# Side-chain variants of a minibinder against a glycosyl transferase family 8 protein

A largely helical surface that mixes hydrophobic side chains with polar and charged ones poses a chemical problem: a binder must cover the nonpolar groups without leaving their polar neighbours buried and unpaired. Such a site, on a glycosyl transferase family 8 C-terminal domain-containing protein from Bacillota, was the target of a 65-residue minibinder. All structures and changes in binding described here were computed, not measured.

Target sequence: MNTKPMIPIFFTIDEGYAPWLSVALISLKENASKEYRYEVHVVYHDMSANTIIKLSEIADDDFSISFEEMPQTLDQLHDFAGNNYLRADYFTLTIFIRLFLADMFPQYDKAIYLDSDICVPGDISKMYTIDLKDNYLGVVNDYSIANIPELNHYVKDAIGVDKDHYFNSGILLMNFKKIRERELAKRFLDLMIKYHFDTIAPDQDYLNALCKDKVVYLDPTWDSMPCDLDEFENPQIIHYNLFDKPWCYDNVKYEKYFWDVAKRSGFYDEIVQYKKNYSDAQKKKDQESLALLVTRGNEIPDQEVTMRKIFESGQEERL

Starting binder sequence: MSELDKATDEASDKLWKVLKEGKDPEKASKLMEIMFEIYEVKNNPELQKNEEEYIKKFKKELKKL

Structure prediction before any mutation:
């Protein structure tokens, strides 16, 4: 029997993210301390059996990979978001699955959630062993958003947090026990239905507002993002946040880390072909999406109801 | 607490239970629809003219769920 202490790690994806997930999994496994065993859970929506088999080949005795199909009740939450006329077009279920993981996996008291658009040159066990104390999450400031000055107004005046404390939701050390005790997922659901807040980053903005001052800020190298800042010398997790991804664009910061791992992936040919086929039309869409993000960020703080206003007025309490 | 607030709370608690169990997508969908309709009534003065009728409708639907 494997008696090593265990670290649970969660990803959420659909079929289209499998190639990037393969790079994340290979790098995660290669650099993880051998003193632990790892239970990786891939919570998926709409993924083929062949893709599951191919990703499963990365696993070994100390690095298990299991695939949990998202419950159909969560599929219906996606349909509900589509019917919300105020902001349903910016809300997808895949974004919010991470909020439900603590309730879906009651066997765990602490876990790591990771977006699949990453590369992990660091030892993930060093993140897991950070003491959260009474806090809900271990997080890193969102440097990609912080380097968009037009969004400082949004973060401060719509969300109600300082730009230096607006954290990214793609890399989370999660206190599952406390999240269940305080019912984070239920609280999120109630607020969404009651207020229908406009958000730039739906899950991220709810987490920042609800968990304000109840998080541990981790070393920035745990969420090393391509942005206008110089590369960290020793990145622990590289997170290809927003649109500037190595499988879409040339000369992306930290791209060498991605490609060095991708060459060993069973998805390598697919990744190379995807980049080759990433059209000028899609690149134009990316630029338009970024412009829309900035436009929405300037508009939302002026709304009658914002997260900042309802929490600061005391109409609702934070978590 | 208004009757619409009570109906919202009941629908929310039932929806949360269904989501945690993960086994009844039709029930989850119906609960989400009820909550959306309550939101529409709460934010539309024209619908509020018939609020008592909507409350009766929501209570009936929630009893079935």
């Amino acid at each position: 029997m494997n008696t090593k202490p265990m670290i649970p790690i969660f990803f959420t994806i659909d079929e289209g993210y499998a190639p990037w997930l393969s790079v994340a999994l290979i790098s995660l496994k290669e650099n993880a301390s051998k003193e632990y065993r790892y239970e990786v859970h891939v919570v998926y929506h709409d993924m083929s059996a062949n893709t599951i088999i191919k990703l499963s080949e990365i696993a070994d005795d100390d690095f298990s990979i299991s695939f949990e199909e998202m419950p159909q009740t969560l599929d219906q939450l996606h349909d509900f978001a589509g019917n919300n006329y105020l902001r349903a077009d910016y809300f997808t279920l895949t974004i919010f699955i991470r909020l439900f993981l603590a309730d879906m996996f009651p066997q765990y008291d602490k876990a790591i959630y990771l977006d699949s658009d990453i590369c992990v040159p660091g030892d993930i066990s060093k993140m897991y062993t950070i003491d959260l104390k009474d806090n809900y999450l271990g997080v890193v400031n969102d440097y990609s958003i912080a380097n968009i000055p037009e969004l400082n107004h949004y973060v401060k005046d719509a969300i109600g947090v300082d730009k230096d404390h607006y954290f990214n939701s793609g890399i989370l050390l999660m206190n599952f026990k406390k999240i269940r005790e305080r019912e984070l997922a239920k609280r999120f659901l109630d607020l969404m239905i009651k207020y229908h807040f406009d958000t730039i980053a739906p899950d991220q903005d709810y987490l920042n507002a609800l968990c304000k001052d109840k998080v541990v800020y981790l070393d920035p190298t745990w969420d090393s993002m391509p942005c206008d800042l110089d590369e960290f010398e020793n990145p622990q997790i590289i997170h290809y946040n927003l649109f500037d991804k190595p499988w879409c664009y040339d000369n992306v910061k930290y791209e060498k880390y991605f490609w060095d791992v991708a060459k060993r992936s069973g998805f390598y040919d697919e990744i190379v072909q995807y980049k080759k086929n990433y059209s000028d039309a899609q690149k134009k869409k990316d630029q338009e999406s970024l412009a829309l993000l900035v436009t929405r960020g300037n508009e939302i703080p002026d709304q009658e109801v914002t997260m900042r206003k309802i929490f600061e007025s005391g109409q609702e309490e934070r978590l | 607490m208004s009757e619409l607030d009570k109906a919202t709370d009941e629908a929310s608690d039932k929806l949360w239970k269904v989501l945690k169990e993960g086994k009844d997508p039709e029930k989850a969908s119906k609960l989400m629809e009820i909550m959306f309709e309550i939101y529409e009534v709460k934010n539309n003065p024209e619908l509020q003219k018939n609020e008592e009728e909507y409350i009766k409708k929501f209570k009936k639907e929630l009893k079935k769920l």

The starting design met the target with its first two helices. Each variant was compared with the baseline, meaning the best design up to that point.

(1) Y39→M replaced a tyrosine on binder helix 2 that rested against target H196. The variant was predicted to bind worse and was set aside. It could not be placed on the target with confidence, so no contacts could be assigned to the methionine. The aromatic contact with histidine may have helped to hold the starting design in position.

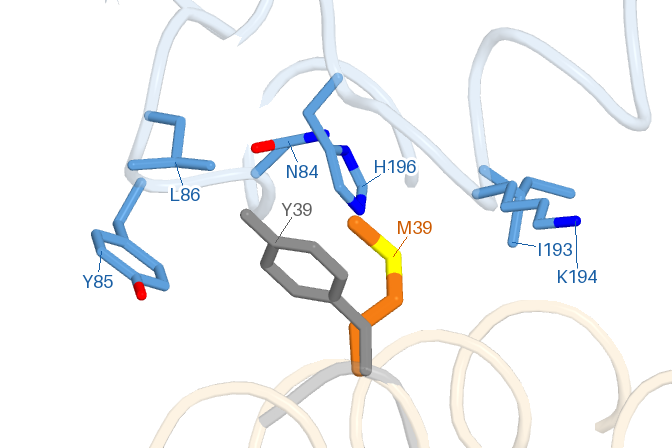
Y39→M, overlaid on the starting pose, with the old side chain in gray, the new one in orange and target N84, Y85, L86, I193, K194 and H196 in blue. These views use one predicted model apiece and draw its polar contacts as dashes; the discussion ignores those that don't recur across predictions.

(2) T8→Y changed a helix 1 threonine that had no consistent contact with the target. Predicted affinity rose, and the variant became the baseline. Y8 hydrogen-bonded to target D190 and lay against D190 and K194, probably because the longer side chain spanned a gap that threonine could not. Elsewhere, binder S12 lost its hydrogen bond to D190, P25 lost contact with target T73, and Y39 exchanged its packing against H196 for a hydrogen bond to target Q315.

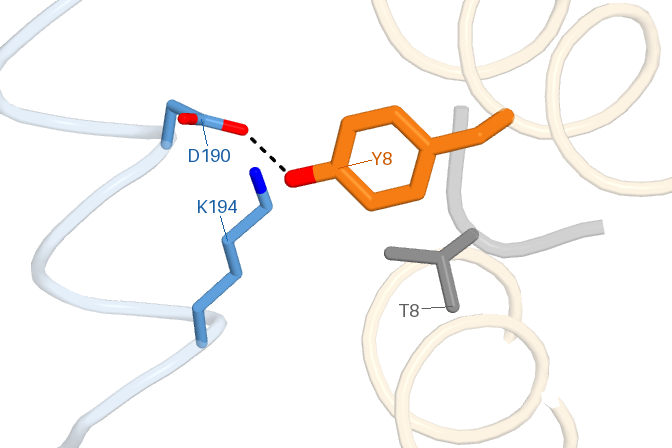
T8→Y, shown with target D190 and K194.

(3) P25→D altered a helix 2 proline that lay against target Q72 and Q76. The modelled interface deteriorated, so proline was retained. The aspartate touched target T73 instead of the glutamines. A carboxylate is costly to remove from water, and it may have been a poor substitute for the rigid, nonpolar ring.

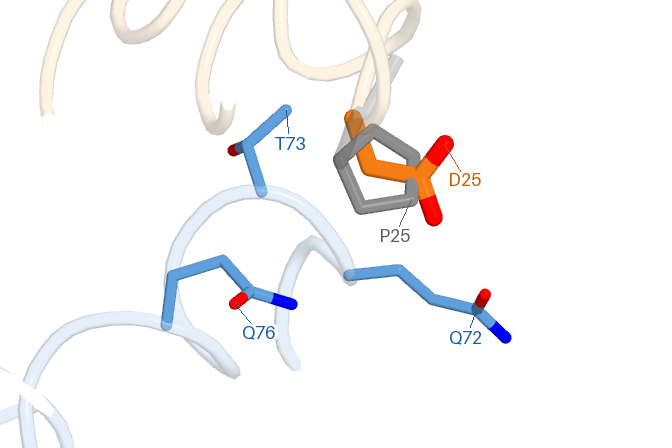
P25→D, shown with target Q72, T73 and Q76.

(4) L19→I exchanged a helix 1 leucine, in contact with target T73 and L189, for its isomer. This variant was a better predicted binder and was carried forward. I19 kept T73 and met target L74 and F100 in place of L189. Since the two residues are alike in size and hydrophobicity, the gain probably came from shape, with branching nearer the backbone fitting this nonpolar patch more closely.

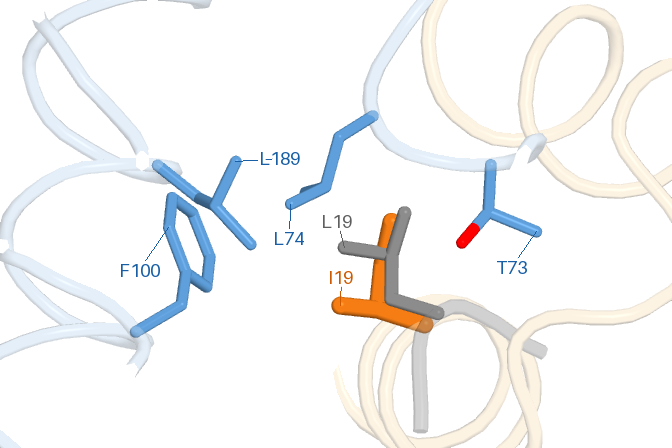
L19→I, shown with target T73, L74, F100 and L189.

(5) V18→N replaced a helix 1 valine that only grazed target T73. Predicted affinity fell, and the baseline stood. The asparagine was similarly peripheral, but its binder neighbour I19 lost its packing against T73. Valine may therefore have contributed indirectly, by supporting the local structure around I19.

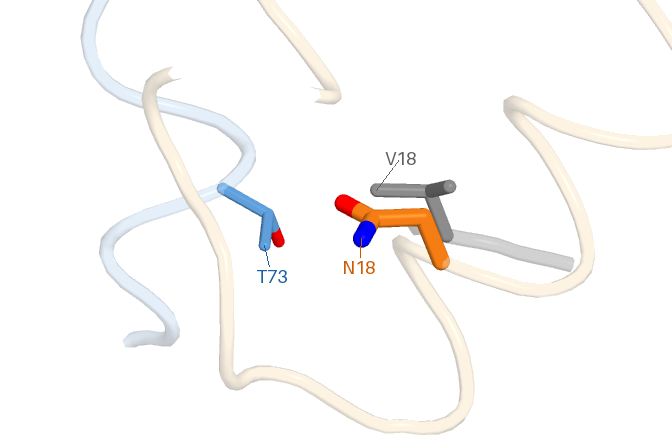
V18→N, shown with target T73.

(6) A28→Y put an aromatic ring in place of a helix 2 alanine that sat against target T73. The variant was predicted to bind far worse and was dropped. Y28 contacted T73 and L74, and binder S29 gained a hydrogen bond to target Q76. However, binder Y8, W16 and I19 lost their packing against target K194, L189 and T73, respectively, suggesting that the ring wedged helix 1 away from the surface.

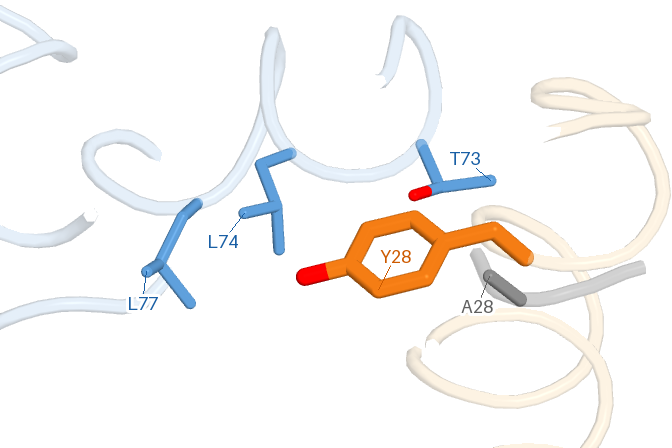
A28→Y, shown with target T73, L74 and L77.

(7) A28→L gave the same position, beside target T73, a branched aliphatic side chain. The modelled interface deteriorated sharply, and alanine stayed. L28 still touched T73, but binder I19 no longer did, and Y8 lost its packing against target D190 and K194. Added hydrophobic surface apparently could not make up for a lack of room.

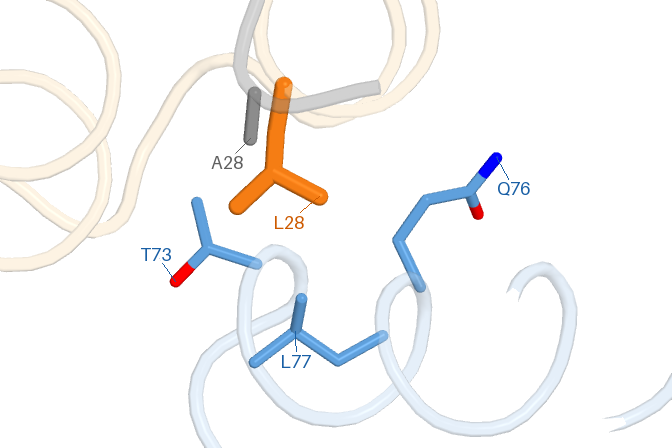
A28→L, shown with target T73, Q76 and L77.

(8) A28→N offered target T73 a polar amide where the alanine methyl group had touched it. The result was a much poorer predicted binder, which was not kept. N28 lay against T73 and hydrogen-bonded to its backbone, while binder I19 again lost contact with that residue. The new bond seemingly did not repay the cost of crowding.

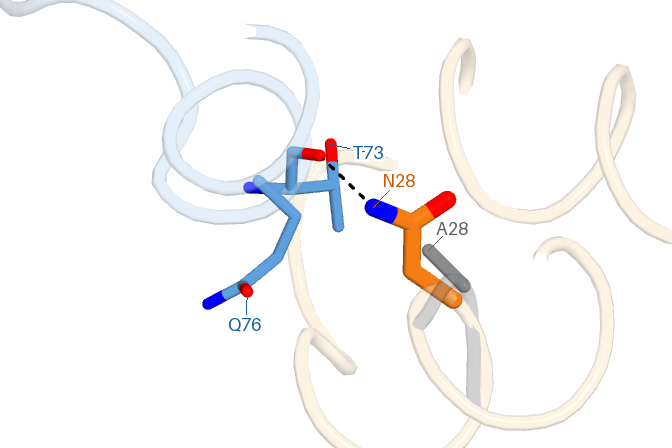
A28→N, shown with target T73 and Q76.

(9) K23→N changed a binder loop lysine that made only glancing contact with target Q72 and T73. Predicted affinity fell, leaving the baseline unchanged. N23 merely brushed T73, and these marginal contacts did not explain the result.

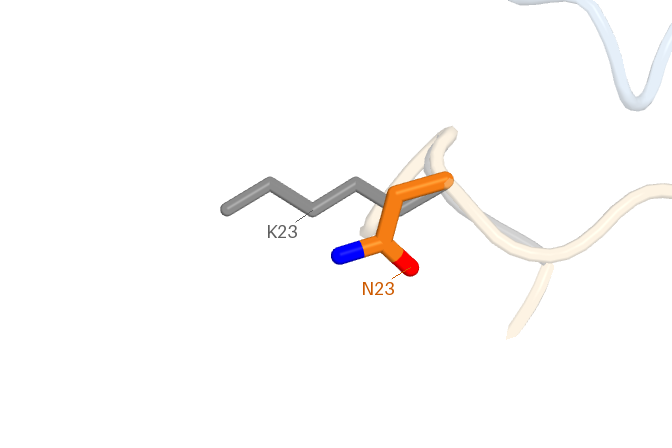
K23→N, with no target residue near enough to be drawn.

(10) Y39→M was made in the current baseline, where the tyrosine lay against target K194 and Y195 and hydrogen-bonded to Q315. The modelled interface improved, and the change was adopted. M39 kept the K194 contact, and binder S12 regained its hydrogen bond to target D190. Unlike variant 1, this design carried T8→Y + L19→I. Those changes may have anchored the binder well enough for a flexible methionine to help it settle, although their separate roles in the reversal were not tested.

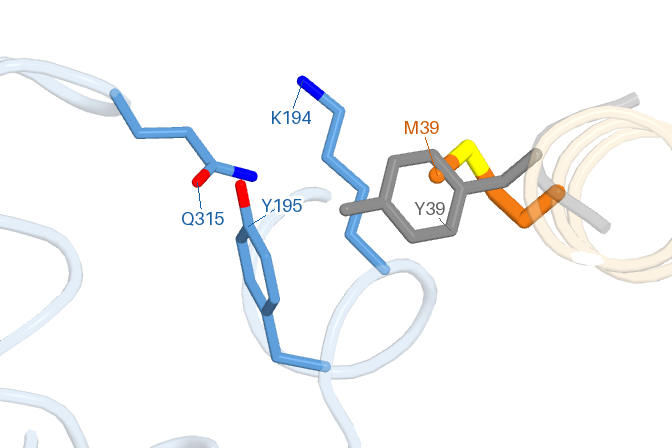
Y39→M, shown with target K194, Y195 and Q315.

(11) L15→N replaced a helix 1 leucine that lightly touched target L189 and I193. The variant was predicted to bind better and became the baseline. N15 had only a marginal contact with L189 and formed no new hydrogen bond to the target, so the contacts left the gain unexplained.

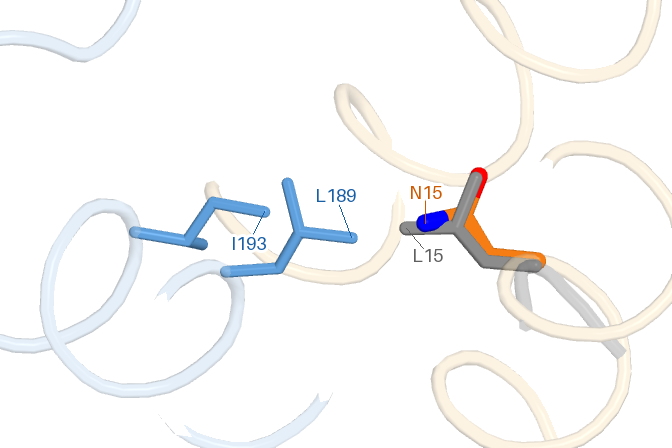
L15→N, shown with target L189 and I193.

(12) A28→Q substituted a long, flexible amide for the alanine resting on target T73. This was a poorer predicted binder, and alanine was retained. Like asparagine, Q28 contacted T73 and hydrogen-bonded to its backbone, while binder I19 lost its hold on T73. That loss was shared with variants 6 to 8, suggesting that larger side chains here displaced I19 whatever their polarity.

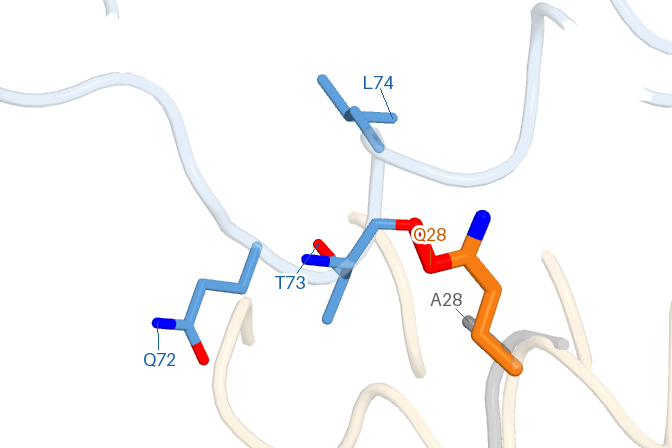
A28→Q, shown with target Q72, T73 and L74.

(13) F36→Y added a hydroxyl group to a helix 2 phenylalanine that lay against target F80 and H196. Predicted affinity was essentially unchanged, and the baseline kept phenylalanine. Y36 had the same partners, which suggested that the ring supplied the interaction and the hydroxyl mattered little.

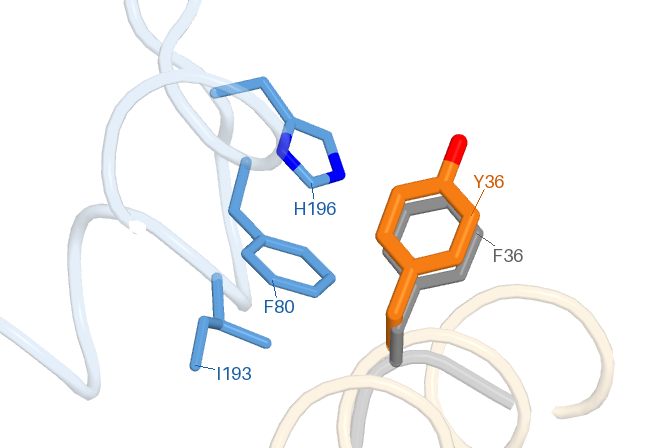
F36→Y, shown with target F80, I193 and H196.

(14) W16→I changed a helix 1 tryptophan that contacted target F100, D103, A185, K186 and L189. Predicted affinity fell steeply, and the change was discarded. I16 reached only A185 and K186, and binder P25 lost contact with target T73. Binder K20 gained packing and a salt bridge with target D103, and I19 gained a backbone hydrogen bond with T73, but these apparently could not replace the broad coverage of the indole ring.

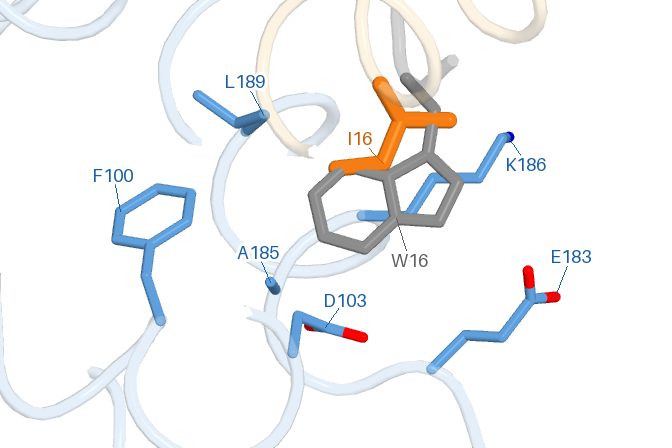
W16→I, shown with target F100, D103, E183, A185, K186 and L189.

The best design overall was variant 11, which carried T8→Y + L15→N + L19→I + Y39→M. It was predicted to bind far better than the starting design, and its interface was modelled with confidence.

Final binder sequence: MSELDKAYDEASDKNWKVIKEGKDPEKASKLMEIMFEIMEVKNNPELQKNEEEYIKKFKKELKKL

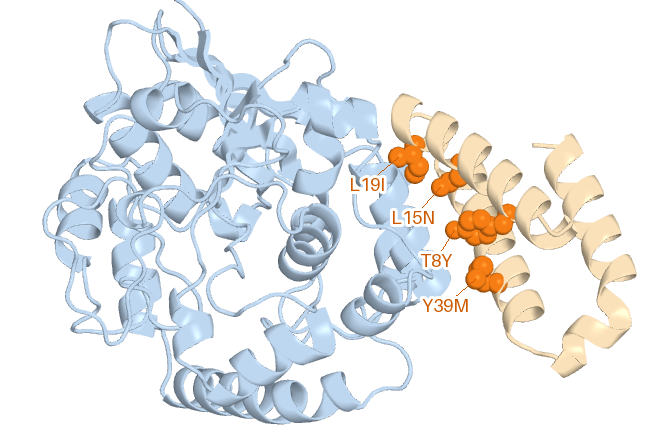
The final complex, with the target in pale blue, the binder in pale orange and the side chains that differ from the start as orange spheres.

On binder helix 1, the predictions favored a broad aromatic side chain at position 16, where tryptophan covered the patch around target F100, K186 and L189. They also favored isoleucine at 19, against target T73, L74 and F100, and tyrosine at 8, reaching target D190 and K194. Asparagine was preferred to leucine at 15, for no evident reason. Binder S12 hydrogen-bonded to target D190 and D13 formed a salt bridge with target K186, although neither position was varied.

On helix 2, the predictions favored proline at 25, a small alanine at 28, and either phenylalanine or tyrosine at 36, against target F80 and H196. Methionine was preferred at 39 only in the design that already held Y8 and I19. Binder S29, M32 and M35, also left unvaried, completed the interface along target Q76, F80 and I193. The changes most disfavored were enlarging A28, even when that added a hydrogen bond, and shrinking W16 to isoleucine. The predictions also argued against aspartate at 25 and asparagine at 18 or 23.